# Designing a minibinder for a Parafilimonas adenylyltransferase

A leucine on a short helix marks this site on the target, a probable nicotinate-nucleotide adenylyltransferase from Parafilimonas. The starting 64-residue minibinder meets it with a helix and the adjoining loop. All structures and outcomes here are a model's predictions, unverified by experiment.

Target: MNIGLFFGSFNPIHTGHLIIASTALNNLPLSQVWFVVSPQNPLKKNQSLLAADKRLLLVQKATEDDSRFLVSDAEFNLPIPSYTIDTLNYFEKQYSEDTFYLIMGSDSFLQLPQWKSYKELSEKNIIVYQRPDYIIPETTLAANITLLKSPLLNISATSIRDLIKDGKNIKYLVPEKVQQLIEQGNLYK

Starting binder: NAREQIREQFEYLRSLGYSPEQAIDIIEKHHRAILEGNDGFHDVEGPPMTMEELREYLALLAKQ

Computed backbone of the complex, before any changes:
């Protein structure tokens, strides 16, 4: 199978993530998208990061009604810090009959040389979705890199957390089940 | 080393079609976010350069 891997902290998962994942499934020869939840982000020291098990639960609830989506906690069992290249290599070894495609935003793609084992990572199958402030100029990309034709979405987990902190409504920015869990648990307050 | 990482980053952005000035702006914005503790990427190797060291090195790279 051809599988898209969507790495992130998902703090929280939001409608933008789901739209991009569904767009990839509709427009590219992918059978599934796996949301790979990061247990910690070693580069985001000053952010309020919800506990990993709570973030995993939010992603599970956001995706439970769509069999094309799977949720992975594979990084929870890896040495910390967990690097994307190590997790990708783990999946390729464990599921040798499948082909994996790394889904990332253009903001992350522009910083690709900053990633562990950048040269190895750059040779993997990569799907890039455009972020509004990070539009990649028209250019010839390497054959292993695909620019996803997707809506430009100005939805971010940071803005959602700010709305919650200010007591404002996040309806439609996250799936209804995710909103309910956030409100029930007073998450991000 | 930190200089080699920045040189690779600059050359990478140039290969994507950014001008030298655009590449410098992107690198400086991201590096400032790192130094302020507001970074947005998964992997950072080695201690970061100061903004002054970064600007001096980027100016050298842009002359090529």
């Amino acid at each position: 199978m051809n599988i898209g891997l969507f790495f992130g902290s998902f703090n929280p998962i939001h409608t933008g993530h789901l739209i991009i994942a569904s767009t990839a499934l509709n427009n590219l020869p992918l059978s599934q998208v796996w949301f790979v939840v990061s247990p910690q982000n070693p580069l985001k020291k000053n952010q309020s990061l919800l506990a990993a098990d709570k973030r995993l639960l939010l992603v599970q609830k956001a995706t439970e009604d769509d069999s094309r989506f799977l949720v992975s906690d594979a990084e929870f069992n890896l040495p910390i810090p967990s690097y994307t290249i190590d997790t990708l290599n783990y999946f390729e070894k464990q599921y040798s009959e499948d082909t994996f495609y790394l889904i990332m935003g253009s903001d992350s793609f522009l910083q690709l040389p900053q990633w562990k084992s950048y040269k190895e990572l750059s040779e993997k199958n990569i799907i890039v979705y455009q972020r509004p402030d990070y539009i990649i100029p028209e250019t010839t990309l390497a054959a292993n890199i695909t620019l996803l034709k997707s809506p430009l979405l100005n939805i971010s987990a940071t803005s959602i957390r700010d709305l919650i902190k200010d007591g404002k409504n996040i309806k439609y920015l996250v799936p209804e089940k995710v909103q309910q869990l956030i409100e029930q648990g007073n998450l991000y307050k | 080393n930190a200089r080699e990482q920045i040189r690779e980053q600059f050359e990478y952005l140039r290969s994507l079609g950014y001008s030298p000035e655009q590449a410098i702006d992107i690198i400086e914005k991201h590096h400032r976010a790192i130094l302020e503790g507001n970074d947005g990427f998964h992997d950072v190797e080695g201690p970061p350069m100061t903004m002054e060291e970064l600007r001096e090195y980027l100016a050298l790279l842009a002359k090529q």

Each design is made from, and compared with, the baseline: the best design so far. Residues numbered above 64 are the target's; lower numbers are the binder's unless marked otherwise.

## Leu13Phe

Problem: What's the verdict on Leu13Phe?

Solution: Unfavourable, with much weaker predicted binding. Leu13, in the first helix, rests against Leu110. With phenylalanine, no reliable pose emerges, perhaps because the ring is too bulky here.

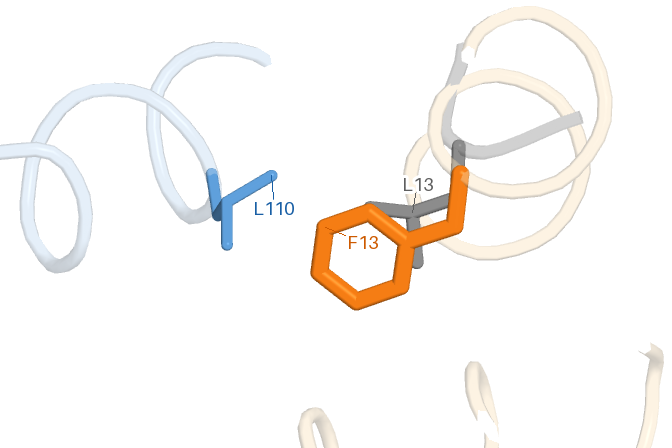
Leu13Phe beside target Leu110, with the old side chain gray, the new one orange and target residues blue. The close-ups each come from a single predicted structure, whose polar contacts are dashed; some don't hold up in repeat predictions, and the text doesn't count them.

## Glu8Asn, Asp39Lys, Asp43Glu

Problem: For binding, is this variant an upgrade or a downgrade?

Solution: Neither; a sideways move in the model. Position 8, in the first helix, gives up its salt bridge to Lys119. In the long loop following the second helix, Lys39 only brushes the target, while Glu43 settles against Tyr83. The salt bridge may be dispensable, or its loss offset.

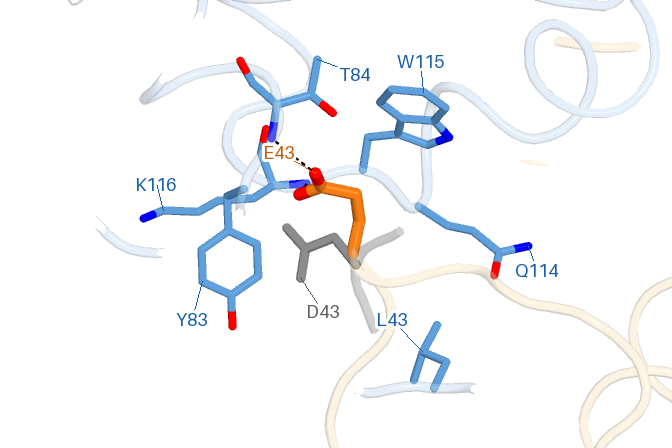
Asp43Glu with target Tyr83, Thr84 and Gln114.

## His30Asn, Gly37Ala, Val44Met

Problem: What's the binding outcome of these changes?

Solution: A predicted reduction. Asn30, in the second helix, keeps histidine's contact with Gln111 and adds a hydrogen bond to Tyr134. In the loop, Ala37 grazes target Asn46, and Met44 lies against Gln111, Gln114 and Trp115. Tyr12 loses Leu112 and Leu16 loses Phe109, but the contacts identify no clear culprit.

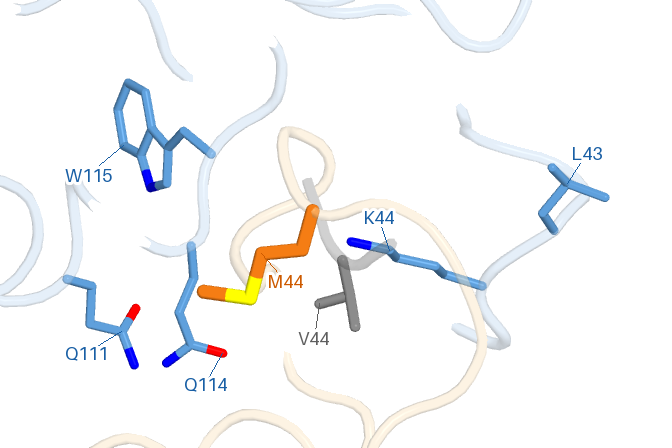
Val44Met with target Gln111, Gln114 and Trp115.

## Glu8Gln, Leu16Tyr, Glu45Asp

Problem: How do these changes affect affinity for the target?

Solution: They have no discernible effect on computed affinity. Tyr16, in the first helix, extends leucine's contact with Phe109 to Leu110 and Ile136. Gln8 forfeits the Lys119 salt bridge, Asp45 skims Tyr83, and the pose shifts. Gains and losses may cancel.

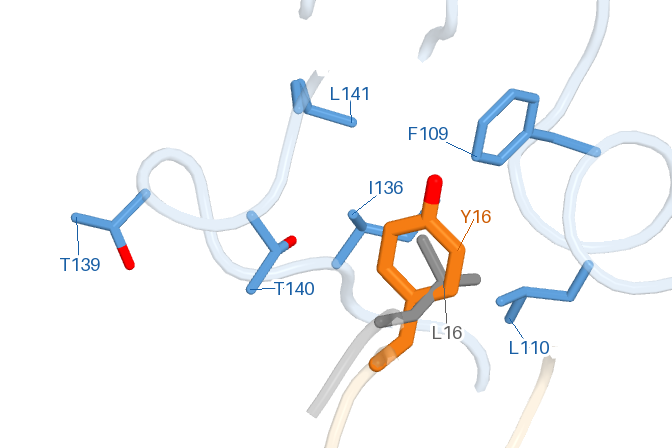
Leu16Tyr with target Phe109, Leu110 and Ile136.

## Tyr18Trp, Asp39Asn, Asp43Lys

Problem: Would these changes make the binder better?

Solution: Probably not; it looks worse. Trp18, in the loop between the first two helices, retains contact with Leu110 and Pro137 but lacks tyrosine's hydrogen bond to the Ile135 backbone. Asn39 hardly engages, Lys43 meets Ser82 and Tyr83, and the pose moves. The missing bond is a plausible cause, though not isolated.

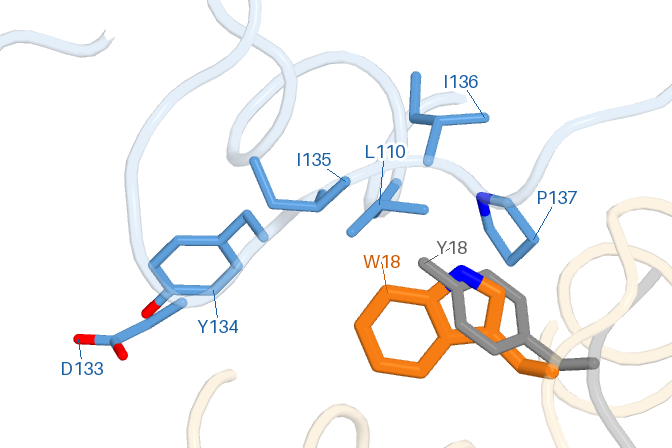
Tyr18Trp with target Leu110, Ile135 and Pro137.

## Tyr18Asp

Problem: Consider Tyr18Asp. Does it raise, lower, or preserve binding?

Solution: It lowers predicted binding sharply. Aspartate loses both the Ile135 hydrogen bond and the packing on Leu110 and Pro137, and new bonds from Asp43 to Thr84 do not compensate. This nonpolar patch appears to suit a ring with a hydroxyl at its tip.

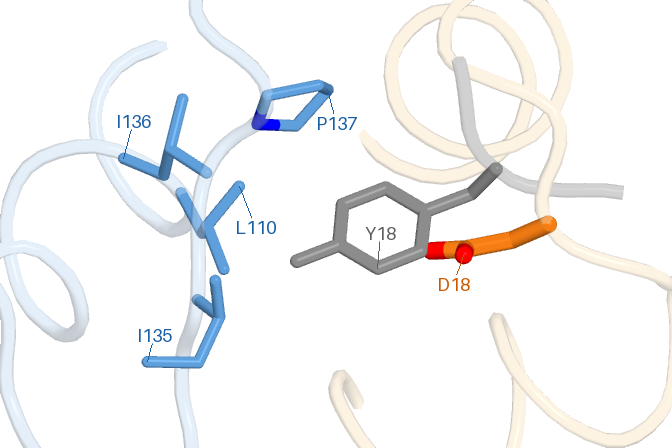
Tyr18Asp with target Leu110, Ile135 and Pro137.

## His42Glu

Problem: What's the verdict on His42Glu?

Solution: Neutral; modelled binding is about the same. This loop histidine only grazes target Asn41 and Leu43, whereas glutamate hydrogen-bonds to target Ser9. Neighbouring residues gain contacts too, while Leu16 leaves Phe109. The new bonds may merely repay the cost of displacing water.

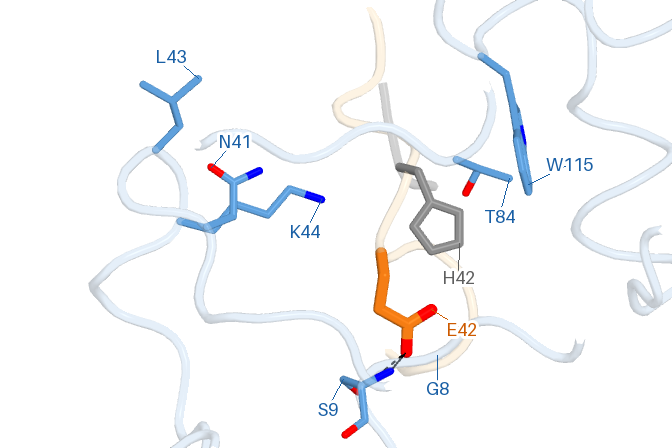
His42Glu with target Ser9, Asn41 and Leu43.

## Gln5His

Problem: For binding, is Gln5His an upgrade or a downgrade?

Solution: A predicted downgrade. Gln5, early in the first helix, lies against Gln114, which histidine scarcely reaches. A long, flexible side chain seems to fit better than a compact ring.

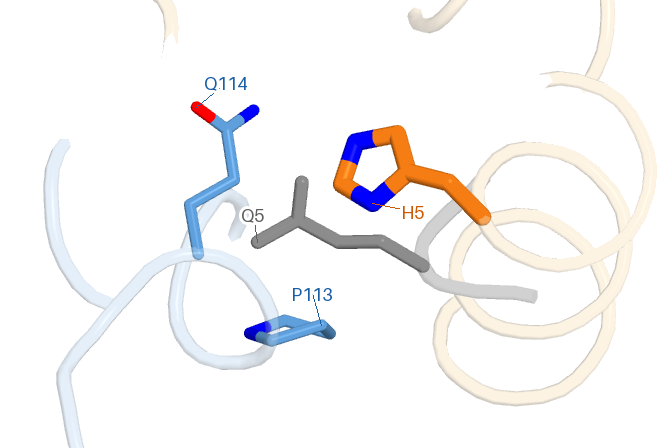
Gln5His with target Pro113 and Gln114.

## Glu45Ala

Problem: What's the binding outcome of Glu45Ala?

Solution: No meaningful shift is predicted. Neither side chain holds a steady target contact from this loop position, although Val44 now meets Gln114. The charge seems unnecessary.

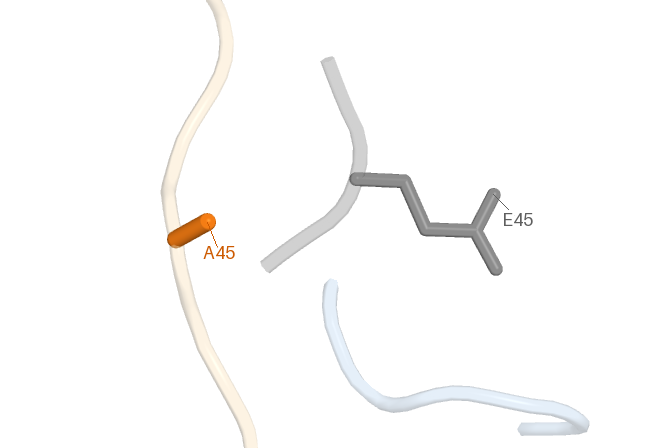
Glu45Ala, with the old binder laid onto the new pose and no target residue close enough to draw.

## Leu13Ala, Leu16Met, Phe41Asp

Problem: How do these changes affect affinity?

Solution: Expected affinity falls steeply, and the model finds no dependable pose. The original side chains cover Leu110, Phe109 and Gln114, respectively. Shrinking Leu13 and swapping the loop's Phe41 for a charge both remove nonpolar surface, but blame cannot be apportioned.

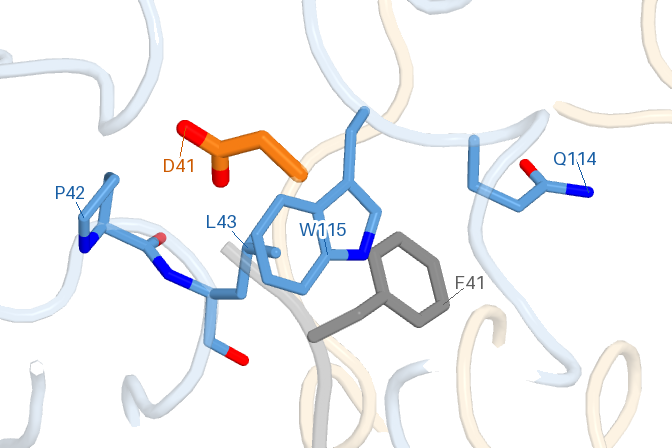
Phe41Asp, laid onto the earlier design's pose, with target Leu43, Gln114 and Trp115.

## Gln5Arg

Problem: Would Gln5Arg make the binder better?

Solution: Probably, yes. Arginine keeps the contact with Gln114, consistent with a preference for length and flexibility. Elsewhere, Gln9 hydrogen-bonds to Gln114, His30 bonds to the Asp107 backbone and Lys29 meets Tyr134, while the contacts with Leu112 and Phe109 made by Tyr12 and Leu16 lapse. The benefit may thus be indirect. This design becomes the baseline.

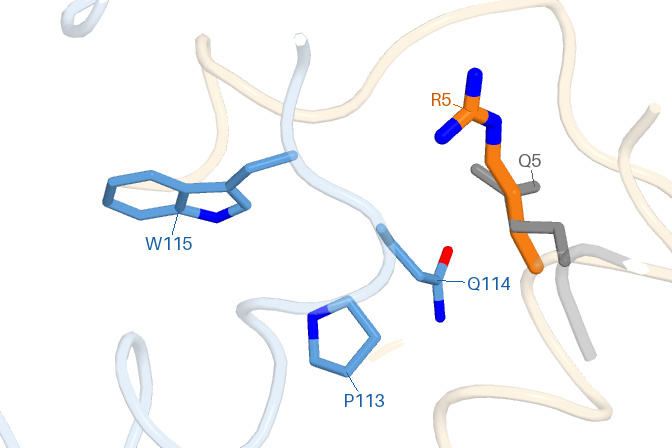
Gln5Arg with target Pro113, Gln114 and Trp115.

## Leu16Gln, Ile26Met, Phe41Tyr

Problem: Consider these changes. Do they raise, lower, or preserve binding?

Solution: They lower it greatly in the model. Gln16 loses leucine's light contacts, and Tyr41 leaves Gln111, where Phe41 now sits. Met26, in the second helix, keeps Leu110 and adds Tyr134. Hydrogen bonds from Gln9 to Gln114 and Tyr12 to Phe109 disappear, suggesting a wider disturbance.

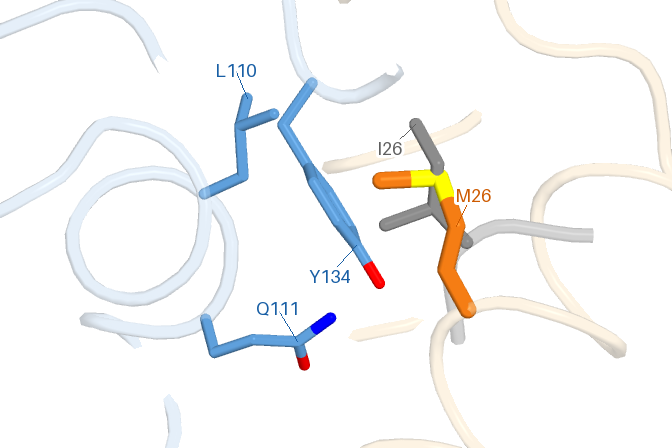
Ile26Met with target Leu110, Gln111 and Tyr134.

## Ile26Ala, Lys29Met, Ile34Val

Problem: What's the verdict on these second-helix changes?

Solution: Unfavourable, with far weaker computed binding. Ala26 cannot reach Leu110, Met29 loosens from Tyr134, and Val34 loses a faint contact with Gln111. The pose shifts, breaking the backbone bonds that Tyr18 makes to Ile135 and His30 to Asp107. Together, these changes probably leave the helix too little grip.

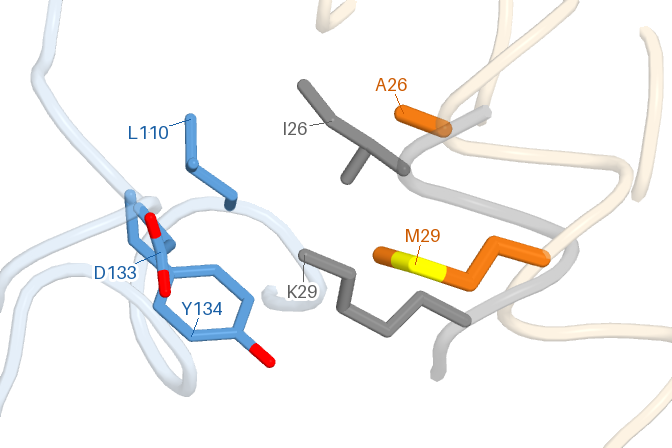
Lys29Met and Ile26Ala with target Leu110, Asp133 and Tyr134.

## Arg5Gln, Lys29Arg, His30Asn

Problem: For binding, is this variant an upgrade or a downgrade?

Solution: A modelled downgrade. Arg29 adds a hydrogen bond to the Asp133 backbone. Asn30 bonds to Gln111 and Tyr134 but gives up Asp107 and Leu110, and Gln5 has no steady contact. Undoing the helpful Gln5Arg likely contributes, as may asparagine's short reach.

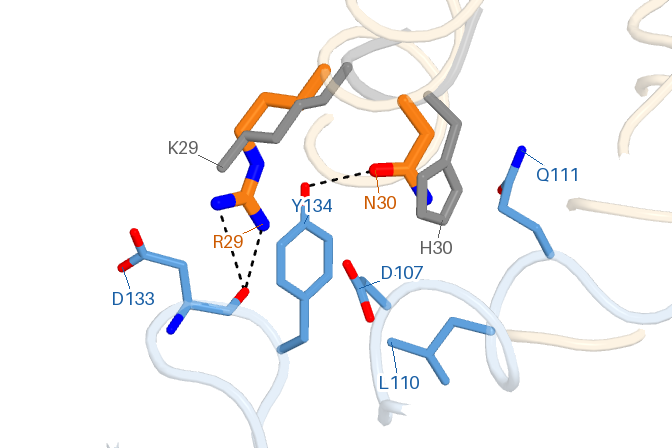
His30Asn and Lys29Arg with target Asp107, Gln111, Asp133 and Tyr134.

## Tyr12Phe

Problem: What's the binding outcome of Tyr12Phe?

Solution: A predicted improvement. Removing the hydroxyl from this first-helix residue sacrifices a hydrogen bond to the Phe109 backbone, yet the ring still nestles against Phe109, Leu110 and Pro113. Burying the hydroxyl among nonpolar groups may cost more than its bond returns. Phe12 joins the baseline.

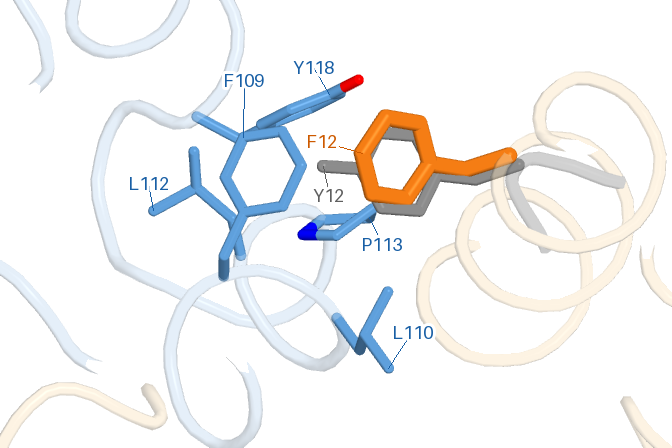
Tyr12Phe with target Phe109, Leu110 and Pro113.

## Lys29Arg, His30Gln, Glu45Val

Problem: How do these changes affect affinity?

Solution: Predicted affinity increases. Arg29 trades lysine's salt bridge with Asp133 for hydrogen bonds to that residue's backbone and to Tyr134. Gln30 leaves Leu110 but preserves the Asp107 bond that the shorter asparagine lacked. Val45 keeps Lys116, adds Trp115 and pairs its backbone with that of Gln114. No change earns sole credit, and all enter the baseline.

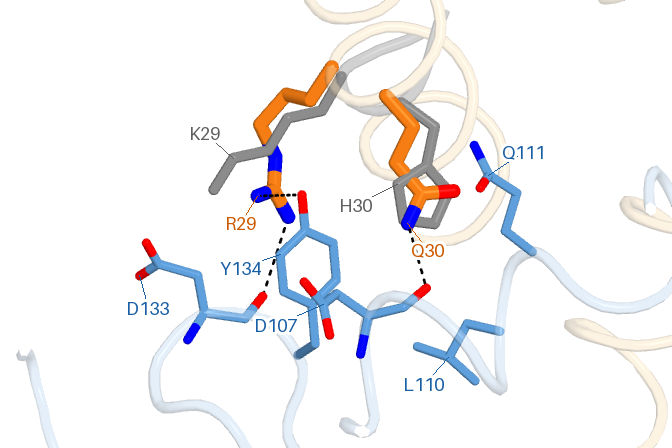
His30Gln and Lys29Arg with target Asp107, Gln111, Asp133 and Tyr134.

## Asp39Glu, Phe41Tyr, Asp43Gln

Problem: Would these loop changes make the binder better?

Solution: Probably not; it looks unchanged. Glu39 retains the salt bridge Asp39 now makes with Arg161 but loses a hydrogen bond to target Ser9. Tyr41 stays on Gln111 but drops a backbone bond to target Lys44. Gln43 keeps the bonds to Thr84 and adds Ser82 and Tyr83. These exchanges seem to balance, and the baseline stands.

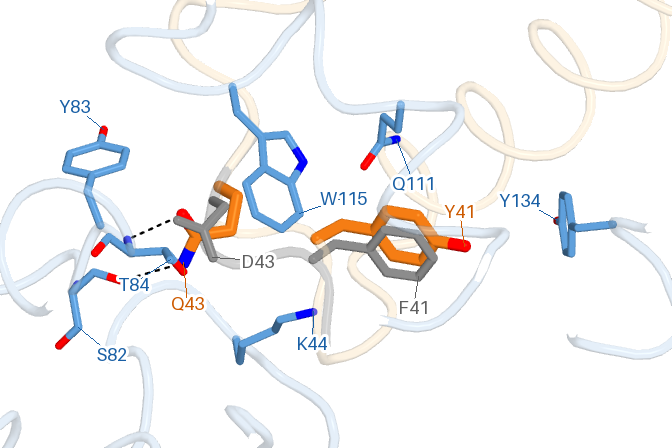
Asp43Gln and Phe41Tyr with target Ser82, Tyr83, Thr84 and Gln111.

## What the target wants

The best design carries Gln5Arg, Tyr12Phe, Lys29Arg, His30Gln and Glu45Val. It is predicted to bind far better than the start, with a confidently modelled interface.

Final binder: NARERIREQFEFLRSLGYSPEQAIDIIERQHRAILEGNDGFHDVVGPPMTMEELREYLALLAKQ

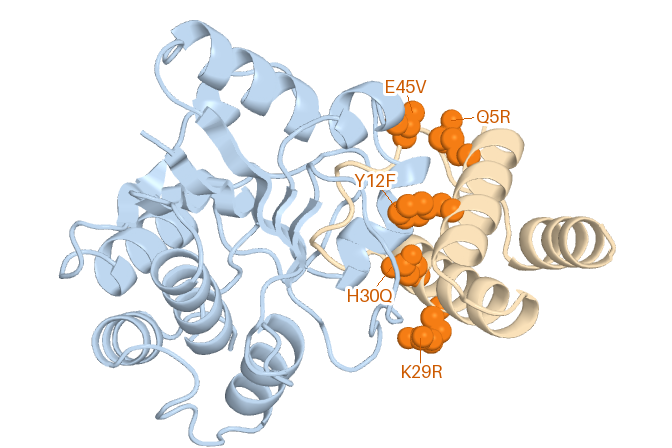
The whole final complex, target pale blue and binder pale orange, with side chains that differ from the start as orange spheres.

The predictions favor nonpolar cover for Phe109, Leu110 and Pro113, supplied by Phe12 and Leu13, with Tyr18 adding both packing and a bond to the Ile135 backbone. They favor long polar side chains around that patch: Arg5 and Gln9 at Gln114 and, on evidence from combined changes, Arg29 and Gln30 at Asp133, Tyr134 and Asp107, beside a bulky Ile26. The long loop reaches Arg161, Thr84 and Trp115 through Asp39, Asp43 and Val45, and tolerates more variety.

The model disfavors histidine at 5, phenylalanine at 13 and aspartate at 18. Alanine at 13 or 26, tryptophan at 18 and asparagine at 30 are suspect, though tested only in combination. Extra hydrogen bonds alone do not ensure better predicted binding.